# Fitting an antibody Fv to a comb jelly NPC2-like protein

The surface this antibody covers is a ridge of mostly nonpolar side chains, with isoleucines and prolines along its strands and a few charged groups to one side. It belongs to NPC intracellular cholesterol transporter 2-like from Bolinopsis microptera, and the sequence used may be a single domain. All structures and outcomes here come from computation, and real binding may differ.

Target: MVSPRTFLFLFFSLCVCYGVDLAHKDCGSTGEVIKVFSEDCADPVCKAKKGHSYQIQMEFKPAGQVTTLKALLYGVISGIPIPFPLPQPDGCVACGNVCPISAATDSTYSAALKVESAYPAIKIVSRWILQDQDSVKVICIEIPVVIIS

Starting Fv: VH: EVQLQESGPSLVKPSQTLSLTCSVTGDSITSDVWSWIRKFPGNKLEYMGYIFYAGFTYYHPSLKSRISITRDTSKNQYYLQLNSVTTEDTATYYCARGDMAYWGQGTSVTVSS VL: DIVLTQSPATLSVTPGDSVSLSCRASQSIHTYLHWYQQKSHESPRLLIKYDNKRASGIPSRFSGSGSGTDFTLSINSVETEDFGMYFCQQNSGELITFGGGTKLEIK

Backbone model:
């Protein structure tokens, strides 16, 4: 008899199927951005409260084969991209993706971000980049966010 | 409206520490990103680093072992400290707001025996 | 590191000429490219931000174009006050870099 607890440790975080579509702009994606959304936001410009976590999900199709996929997050403040760590920067592990990913394959990246109390309560532009093995930006999108107290 | 002004020594001996001050008026240094940039002889510009809200800093990787950027919010000033200088650190040093639409006038620093 | 290569190094022109200055990036930076002017004994002055957006107070004779890796600053009908150094700068990642500059001088 296989232990139920053993199976729970093998489950990846489930990506969601619904949420509020987020306002976003392309910043150099070579792939196709299909959808950008959050189950944790109420508005297209997310109002992210300090001390809370917000899941951001993006669905996309790469233009070519992707053997590695690295996610990067920047907060752009006064034109300066400030790096913010992602809890799971490996896009080959997130949302049940299996690398290599073939061209035009429906793919998902999702991250849950905790808004730390030390963050400023300001409007920022979050820049999300998914890079392949050649540092090509499969996805580059900018998502406006308002951090509130 | 926003004004930045650099101050500090114009001559520093090799192996010493270069210390510069940027005085800011017309804006609070707690509300934005504040940068140091230098221009070498021969017109090469190098972005050195910044200090951000809550005191977070970023430094150019080539300088990381000897650079420090700090601030005094009560004086609305931020500072550059560059340790163990050599003649290759001779440059004009600028402070700038993060959008780089506002720059100080620059201060010329020579590193010489 | 993203290297920005500007060409030509020096451009000699007569006032009234129209000119183009090139900036090439070692990898794609989309439109995260900015242009500065620096005259002798002055601080850099922001001209164009995000490839093609003029900064406040910049005359319409200055324009930017391009994307990806190839960018151009155009000056339509150069005026005597336009002579000086021109630099490109990128902020597509956390490491901000500048080009080597183009000197615009009177022929």
């Amino acid at each position: 008899m296989v232990s139920p607890r053993t199976f729970l440790f093998l489950f990846f975080s489930l990506c969601v199927c619904y949420g509020v579509d987020l306002a976003h702009k392309d910043c150099g994606s070579t792939g196709e951005v299909i959808k950008v959304f959050s189950e944790d936001c109420a508005d297209p410009v997310c109002k992210a409260k300090k001390g809370h976590s917000y899941q951001i999900q993006m669905e996309f199709k790469p233009a070519g084969q992707v053997t590695t996929l690295k996610a990067l997050l920047y907060g752009v403040i006064s034109g300066i991209p400030i790096p913010f760590p992602l809890p799971q920067p490996d896009g080959c592990v997130a949302c049940g993706n299996v690398c290599p990913i073939s061209a035009a394959t429906d793919s998902t990246y999702s991250a849950a971000l905790k808004v730390e109390s030390a963050y400023p309560a300001i409007k920022i532009v979050s820049r999300w980049i998914l890079q392949d093995q050649d540092s090509v930006k499969v996805i580059c999108i900018e998502i406006p966010v308002v951090i509130i107290s | 409206e926003v004004q930045l002004q650099e101050s500090g020594p114009s001559l520093v001996k090799p192996s010493q520490t270069l210390s510069l001050t940027c005085s800011v008026t017309g804006d609070s240094i707690t509300s934005d990103v504040w940068s140091w940039i230098r221009k070498f002889p021969g017109n090469k510009l190098e972005y050195m680093g910044y200090i951000f809200y809550a005191g977070f800093t970023y430094y150019h990787p080539s300088l990381k072992s000897r650079i420090s950027i700090t601030r005094d919010t009560s004086k609305n000033q931020y500072y550059l400290q560059l340790n163990s200088v050599t003649t290759e650190d001779t440059a004009t040093y600028y402070c700038a707001r993060g959008d780089m639409a506002y720059w100080g006038q620059g201060t010329s620093v020579t590193v010489s025996s | 590191d993203i290297v920005l290569t500007q060409s030509p190094a020096t451009l000699s022109v007569t006032p009234g000429d129209s000119v183009s200055l090139s900036c090439r990036a070692s990898q794609s930076i989309h439109t995260y490219l900015h242009w500065y002017q620096q005259k002798s004994h002055e601080s850099p002055r922001l001209l164009i931000k995000y490839d093609n957006k003029r900064a406040s107070g910049i005359p319409s004779r200055f324009s930017g174009s391009g994307s990806g890796t190839d960018f151009t600053l155009s000056i339509n009908s150069v005026e005597t006050e336009d002579f000086g150094m021109y630099f490109c700068q990128q902020n597509s990642g956390e490491l901000i870099t500048f080009g080597g500059g183009t000197k615009l001088e009177i022929k």

HC and LC mark the binder's heavy and light chains, each numbered sequentially rather than by an antibody scheme. At the start, HC V33, Y50, F52 and Y53 together cover target I77, I80, I82 and P120, and HC D32 hydrogen-bonds to target S78. LC Y32 hydrogen-bonds to target R127 and E142. Each mutant is compared with the parent sequence, the best design up to that point.

## CDR-L3 along the ridge

LC N91→L is predicted to be advantageous. The asparagine donates a hydrogen bond to the backbone of target G79, and its own backbone bonds to target R127. Leucine makes neither bond and only grazes target G79, I80, P81 and R127. HC D99 also loses its backbone bond to target S78, while LC I96 settles against target I80. A nonpolar side chain may suit this greasy spot better, since burying an amide means stripping away its water. The mutant becomes the parent sequence.

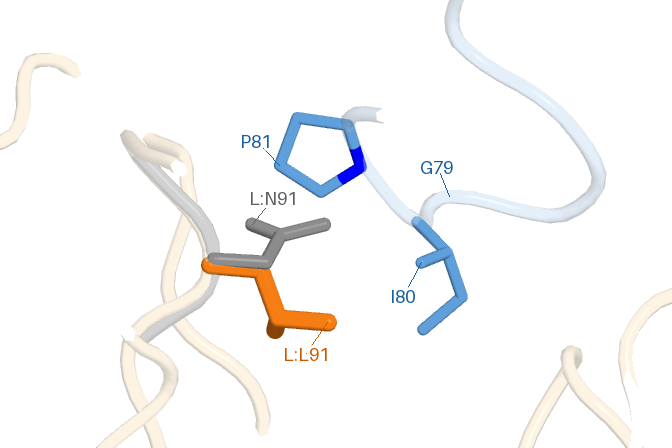
LC N91→L beside target G79, I80 and P81, with the old side chain gray, the new one orange and target residues blue. Only one of the repeated predictions is pictured each time, with dashes for its possible hydrogen bonds; some don't hold up in repeat predictions, and the text doesn't count them.

With LC G93→E, predicted binding is stronger. The glycine lightly touches target Y74, P81 and R127, and the glutamate only the first two, so the contacts do not explain the gain. Replacing glycine can stiffen a loop, which is one possibility. This replacement is carried forward too.

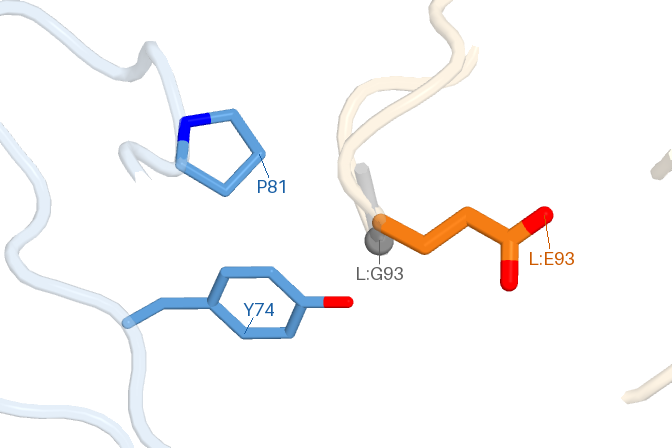
LC G93→E near target Y74 and P81.

## CDR-H2 and the light-chain loops

HC Y53→L is predicted to be tolerated, with no clear change. Both side chains rest against target P120, and HC F56 picks up a contact with target F84. Covering the proline apparently does not require an aromatic ring. The parent sequence keeps its tyrosine.

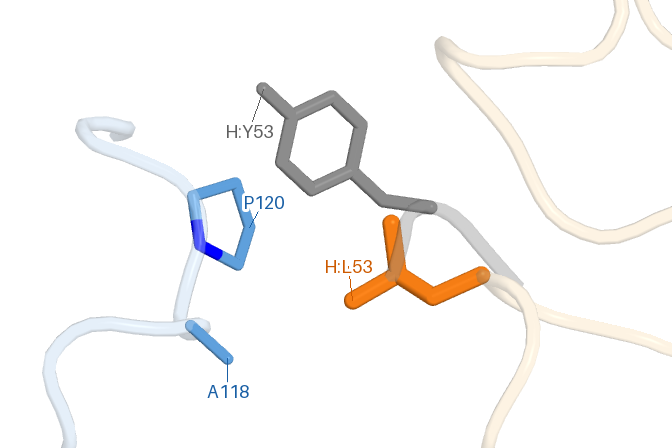
HC Y53→L next to target A118 and P120.

The double mutant HC Y58→N + LC S28→R is a better predicted binder. In CDR-H2, the tyrosine has no consistent contact, and the asparagine just brushes target P83. In CDR-L1, the serine's backbone hydrogen bond to target K137 gives way to a faint touch from arginine. These peripheral contacts offer no clear explanation, and neither replacement can be credited alone. Both enter the parent sequence.

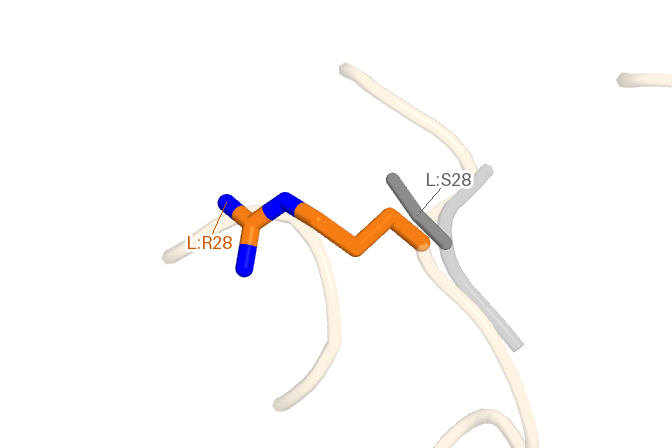
LC S28→R, with no target residue near enough to be drawn.

LC L91→Q is expected to hurt. Glutamine sits against target G79 and restores the hydrogen bond to its backbone, but LC Y32 loses its bond to target R127, and LC E94 its backbone bond to target Y74. The new bond seems to come at the expense of the neighbours. Leucine stays.

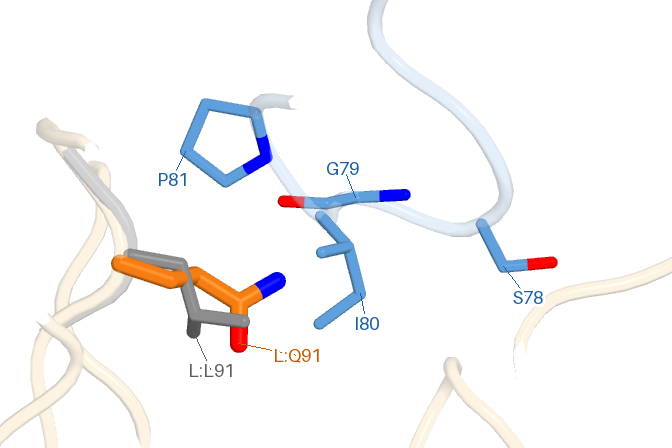
LC L91→Q beside target S78, G79, I80 and P81.

HC Y53→F + LC L91→M is predicted to diminish binding sharply. Phenylalanine extends the contact at target P120 to I77 and I122, and methionine presses on target G79, which leucine only grazes. Meanwhile LC Y32 comes away from target C27, and LC E94 again loses its bond to target Y74. The resemblance to the glutamine mutant suggests that a long side chain at LC 91 unsettles the light chain, although the two replacements are not separated. The pair is dropped.

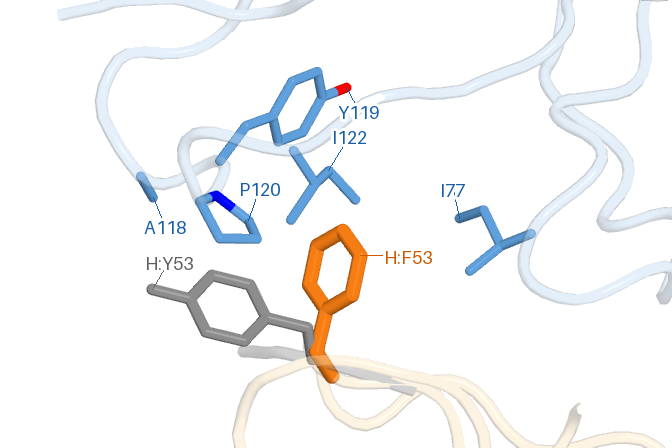
HC Y53→F among target I77, A118, Y119, P120 and I122.

Predicted binding is about level for HC F52→L + HC Y53→L. At HC 52, leucine keeps target I82 but gives up the ring's contacts with I77 and P120. At HC 53, leucine covers target P120 and also reaches I122. A salt bridge that the parent sequence now has, from LC E93 to target K137, disappears. This patch seems to accept different nonpolar shapes, but the parent sequence is retained.

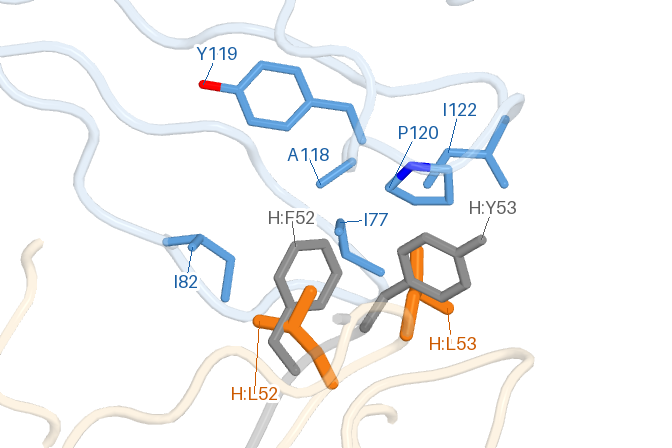
HC F52→L + HC Y53→L facing target I77, I82, A118, Y119, P120 and I122.

## The CDR3 loops

HC G98→E + LC E94→I is predicted to be severely damaging. In the parent sequence, the CDR-H3 glycine lies just within reach of target S78 and I80. LC E94 leans on target Y74 and P83, with a backbone bond to Y74. The mutant cannot be placed reliably on the target, so its contacts are unknown. A charged side chain may not fit where glycine approaches the ridge, but either replacement could contribute. Neither is kept.

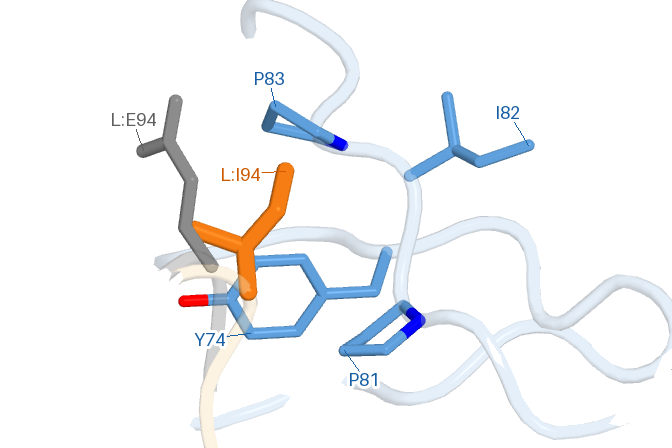
LC E94→I near target Y74, P81, I82 and P83, with the mutant overlaid on the parent sequence's pose.

LC L91→H gives a much poorer predicted binder. Histidine recovers the bonds asparagine makes to target G79 and R127, and the backbone bond from HC D99 to target S78 returns. Asparagine, glutamine and histidine all bond to target G79, and all fare worse than leucine. A polar group here probably costs more than its hydrogen bond repays, so leucine remains.

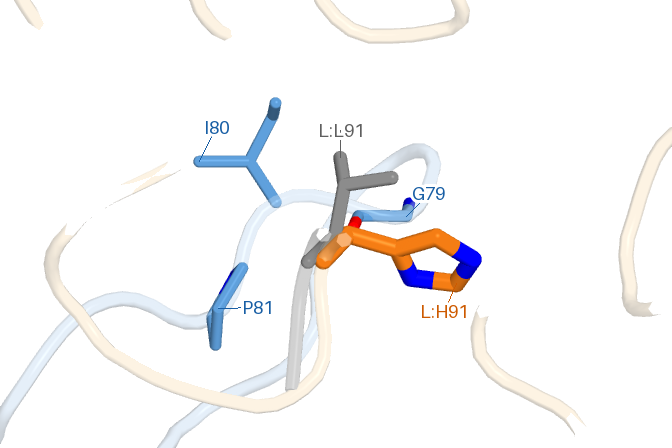
LC L91→H beside target G79, I80 and P81.

## The flanks in CDR-H2 and CDR-L1

For HC F52→E, predicted binding is weaker. Glutamate holds on to target I82 and loses I77 and P120. Leucine loses the same contacts in the tolerated double mutant, so the likelier problem is a carboxylate among nonpolar side chains. Phenylalanine is retained.

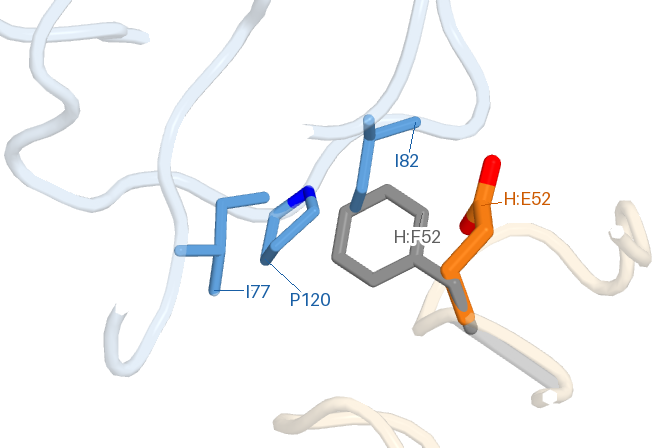
HC F52→E facing target I77, I82 and P120.

LC R28→K is expected neither to help nor to hurt. Both positively charged side chains only skim target K137, and the salt bridge from LC E93 to that lysine is lost. The two seem interchangeable at this edge, and arginine stays.

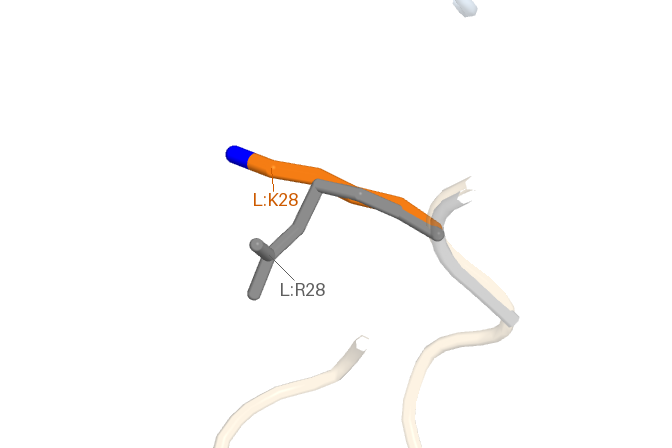
LC R28→K, with no target residue close enough to appear.

HC F56→Y is predicted to be tolerated, leaving binding much the same. Phenylalanine lies against target Y119, whereas tyrosine makes only glancing contact. The LC E93 salt bridge again vanishes without an evident penalty, which suggests it contributes little. The parent sequence is unchanged.

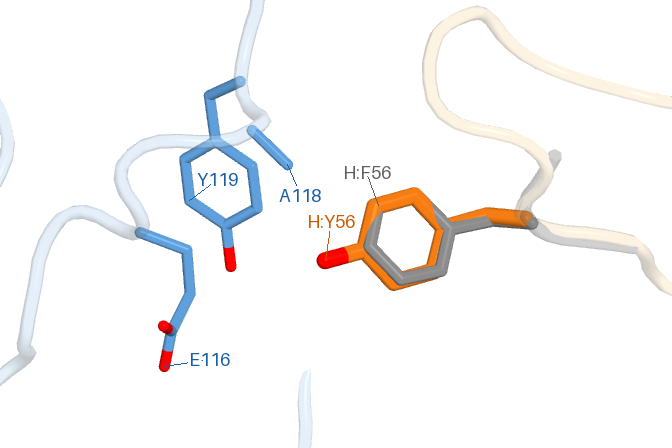
HC F56→Y near target E116, A118 and Y119.

## Around target I80 and R127

LC I96→F is expected to hurt badly. The ring keeps isoleucine's contact with target I80 and adds P81. HC F56 also reaches target I82, and LC S92 bonds to target K137. However, the bonds from LC Y32 to target R127 and from LC E94 to target Y74 both break. The extra bulk may push the light chain out of position, and isoleucine is kept.

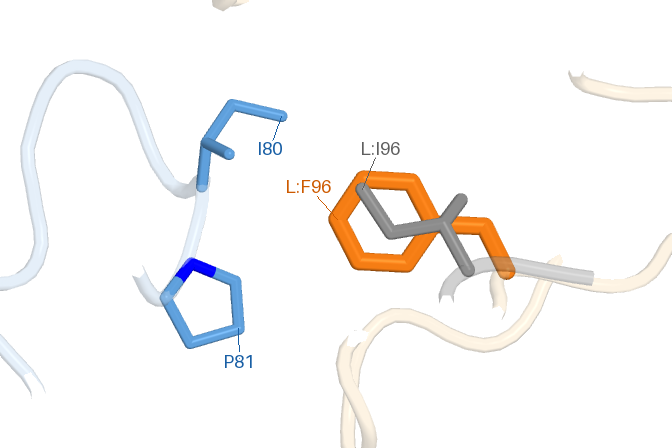
LC I96→F against target I80 and P81.

LC L91→V + LC E94→I is a poorer predicted binder. The shorter valine still grazes target G79, P81 and R127 but misses I80. Isoleucine preserves the contacts with target Y74 and P83 without the backbone bond, and the LC E93 salt bridge goes too. The loss cannot be assigned to either replacement, and both are discarded. Since LC I94 is compatible with a defined pose here, HC G98→E becomes the stronger suspect in the earlier pair.

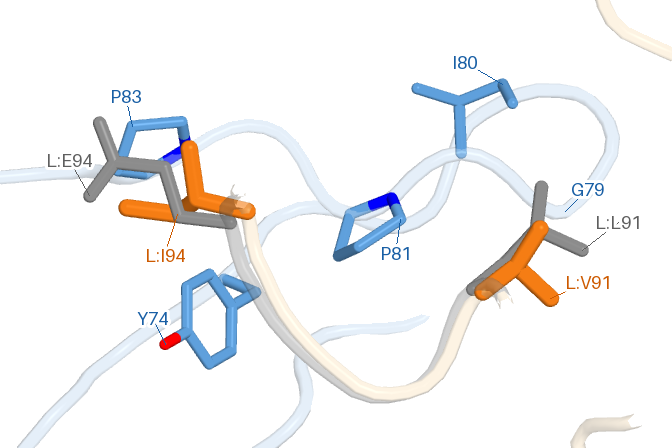
LC L91→V + LC E94→I along target Y74, G79, I80, P81 and P83.

Predicted binding is far weaker with HC Y50→N + LC Y32→V. In the parent sequence, HC Y50 covers target I80 and I82, while LC Y32 lies against target C27 and R127 and bonds to R127 and E142. The mutant adopts a different pose, with the asparagine just reaching target S78 and the valine against target I82. Removing both rings probably takes away anchors that orient the Fv, though their separate roles are untested. Both tyrosines stay.

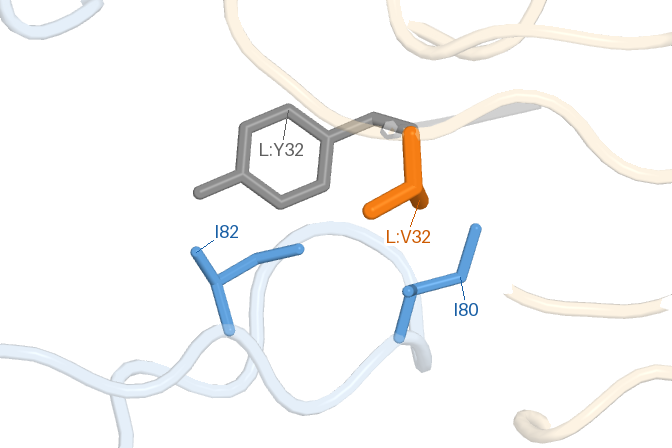
LC Y32→V near target I80 and I82, with the parent sequence overlaid on the mutant's pose.

## The assembled interface

The best design carries HC Y58→N + LC S28→R + LC N91→L + LC G93→E. Its predicted binding is far stronger than that of the starting Fv, and its interface is modelled with confidence.

Final Fv: VH: EVQLQESGPSLVKPSQTLSLTCSVTGDSITSDVWSWIRKFPGNKLEYMGYIFYAGFTNYHPSLKSRISITRDTSKNQYYLQLNSVTTEDTATYYCARGDMAYWGQGTSVTVSS VL: DIVLTQSPATLSVTPGDSVSLSCRASQRIHTYLHWYQQKSHESPRLLIKYDNKRASGIPSRFSGSGSGTDFTLSINSVETEDFGMYFCQQLSEELITFGGGTKLEIK

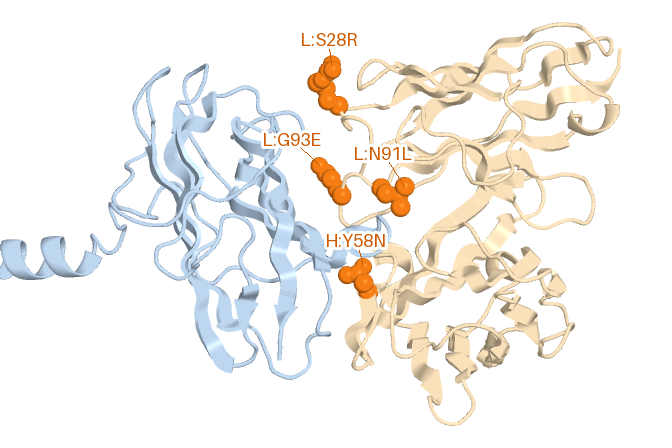
The final complex, with the target pale blue, the binder pale orange and side chains that differ from the start as orange spheres.

The predictions favor nonpolar cover for target I77, I80, I82 and P120, supplied by HC V33, Y50, F52 and Y53 and LC I96. HC 52 and 53 accept leucine as well as their aromatic residues. On the polar side, the favored design keeps HC D32 bonded to target S78, LC Y32 to target R127 and E142, and the backbone of LC E94 to target Y74. Leucine is the best residue tried at LC 91, glutamate beats glycine at LC 93, and LC 28 and HC 56 allow conservative replacements.

The predictions argue against polar side chains at LC 91, a negative charge at HC 52, a bulky ring at LC 96 and removing HC Y50 and LC Y32 together. Less certainly, they favor leaving HC 98 as glycine. Added contacts alone are a poor guide on this target, where a light nonpolar fit can be predicted to bind better than one with more hydrogen bonds.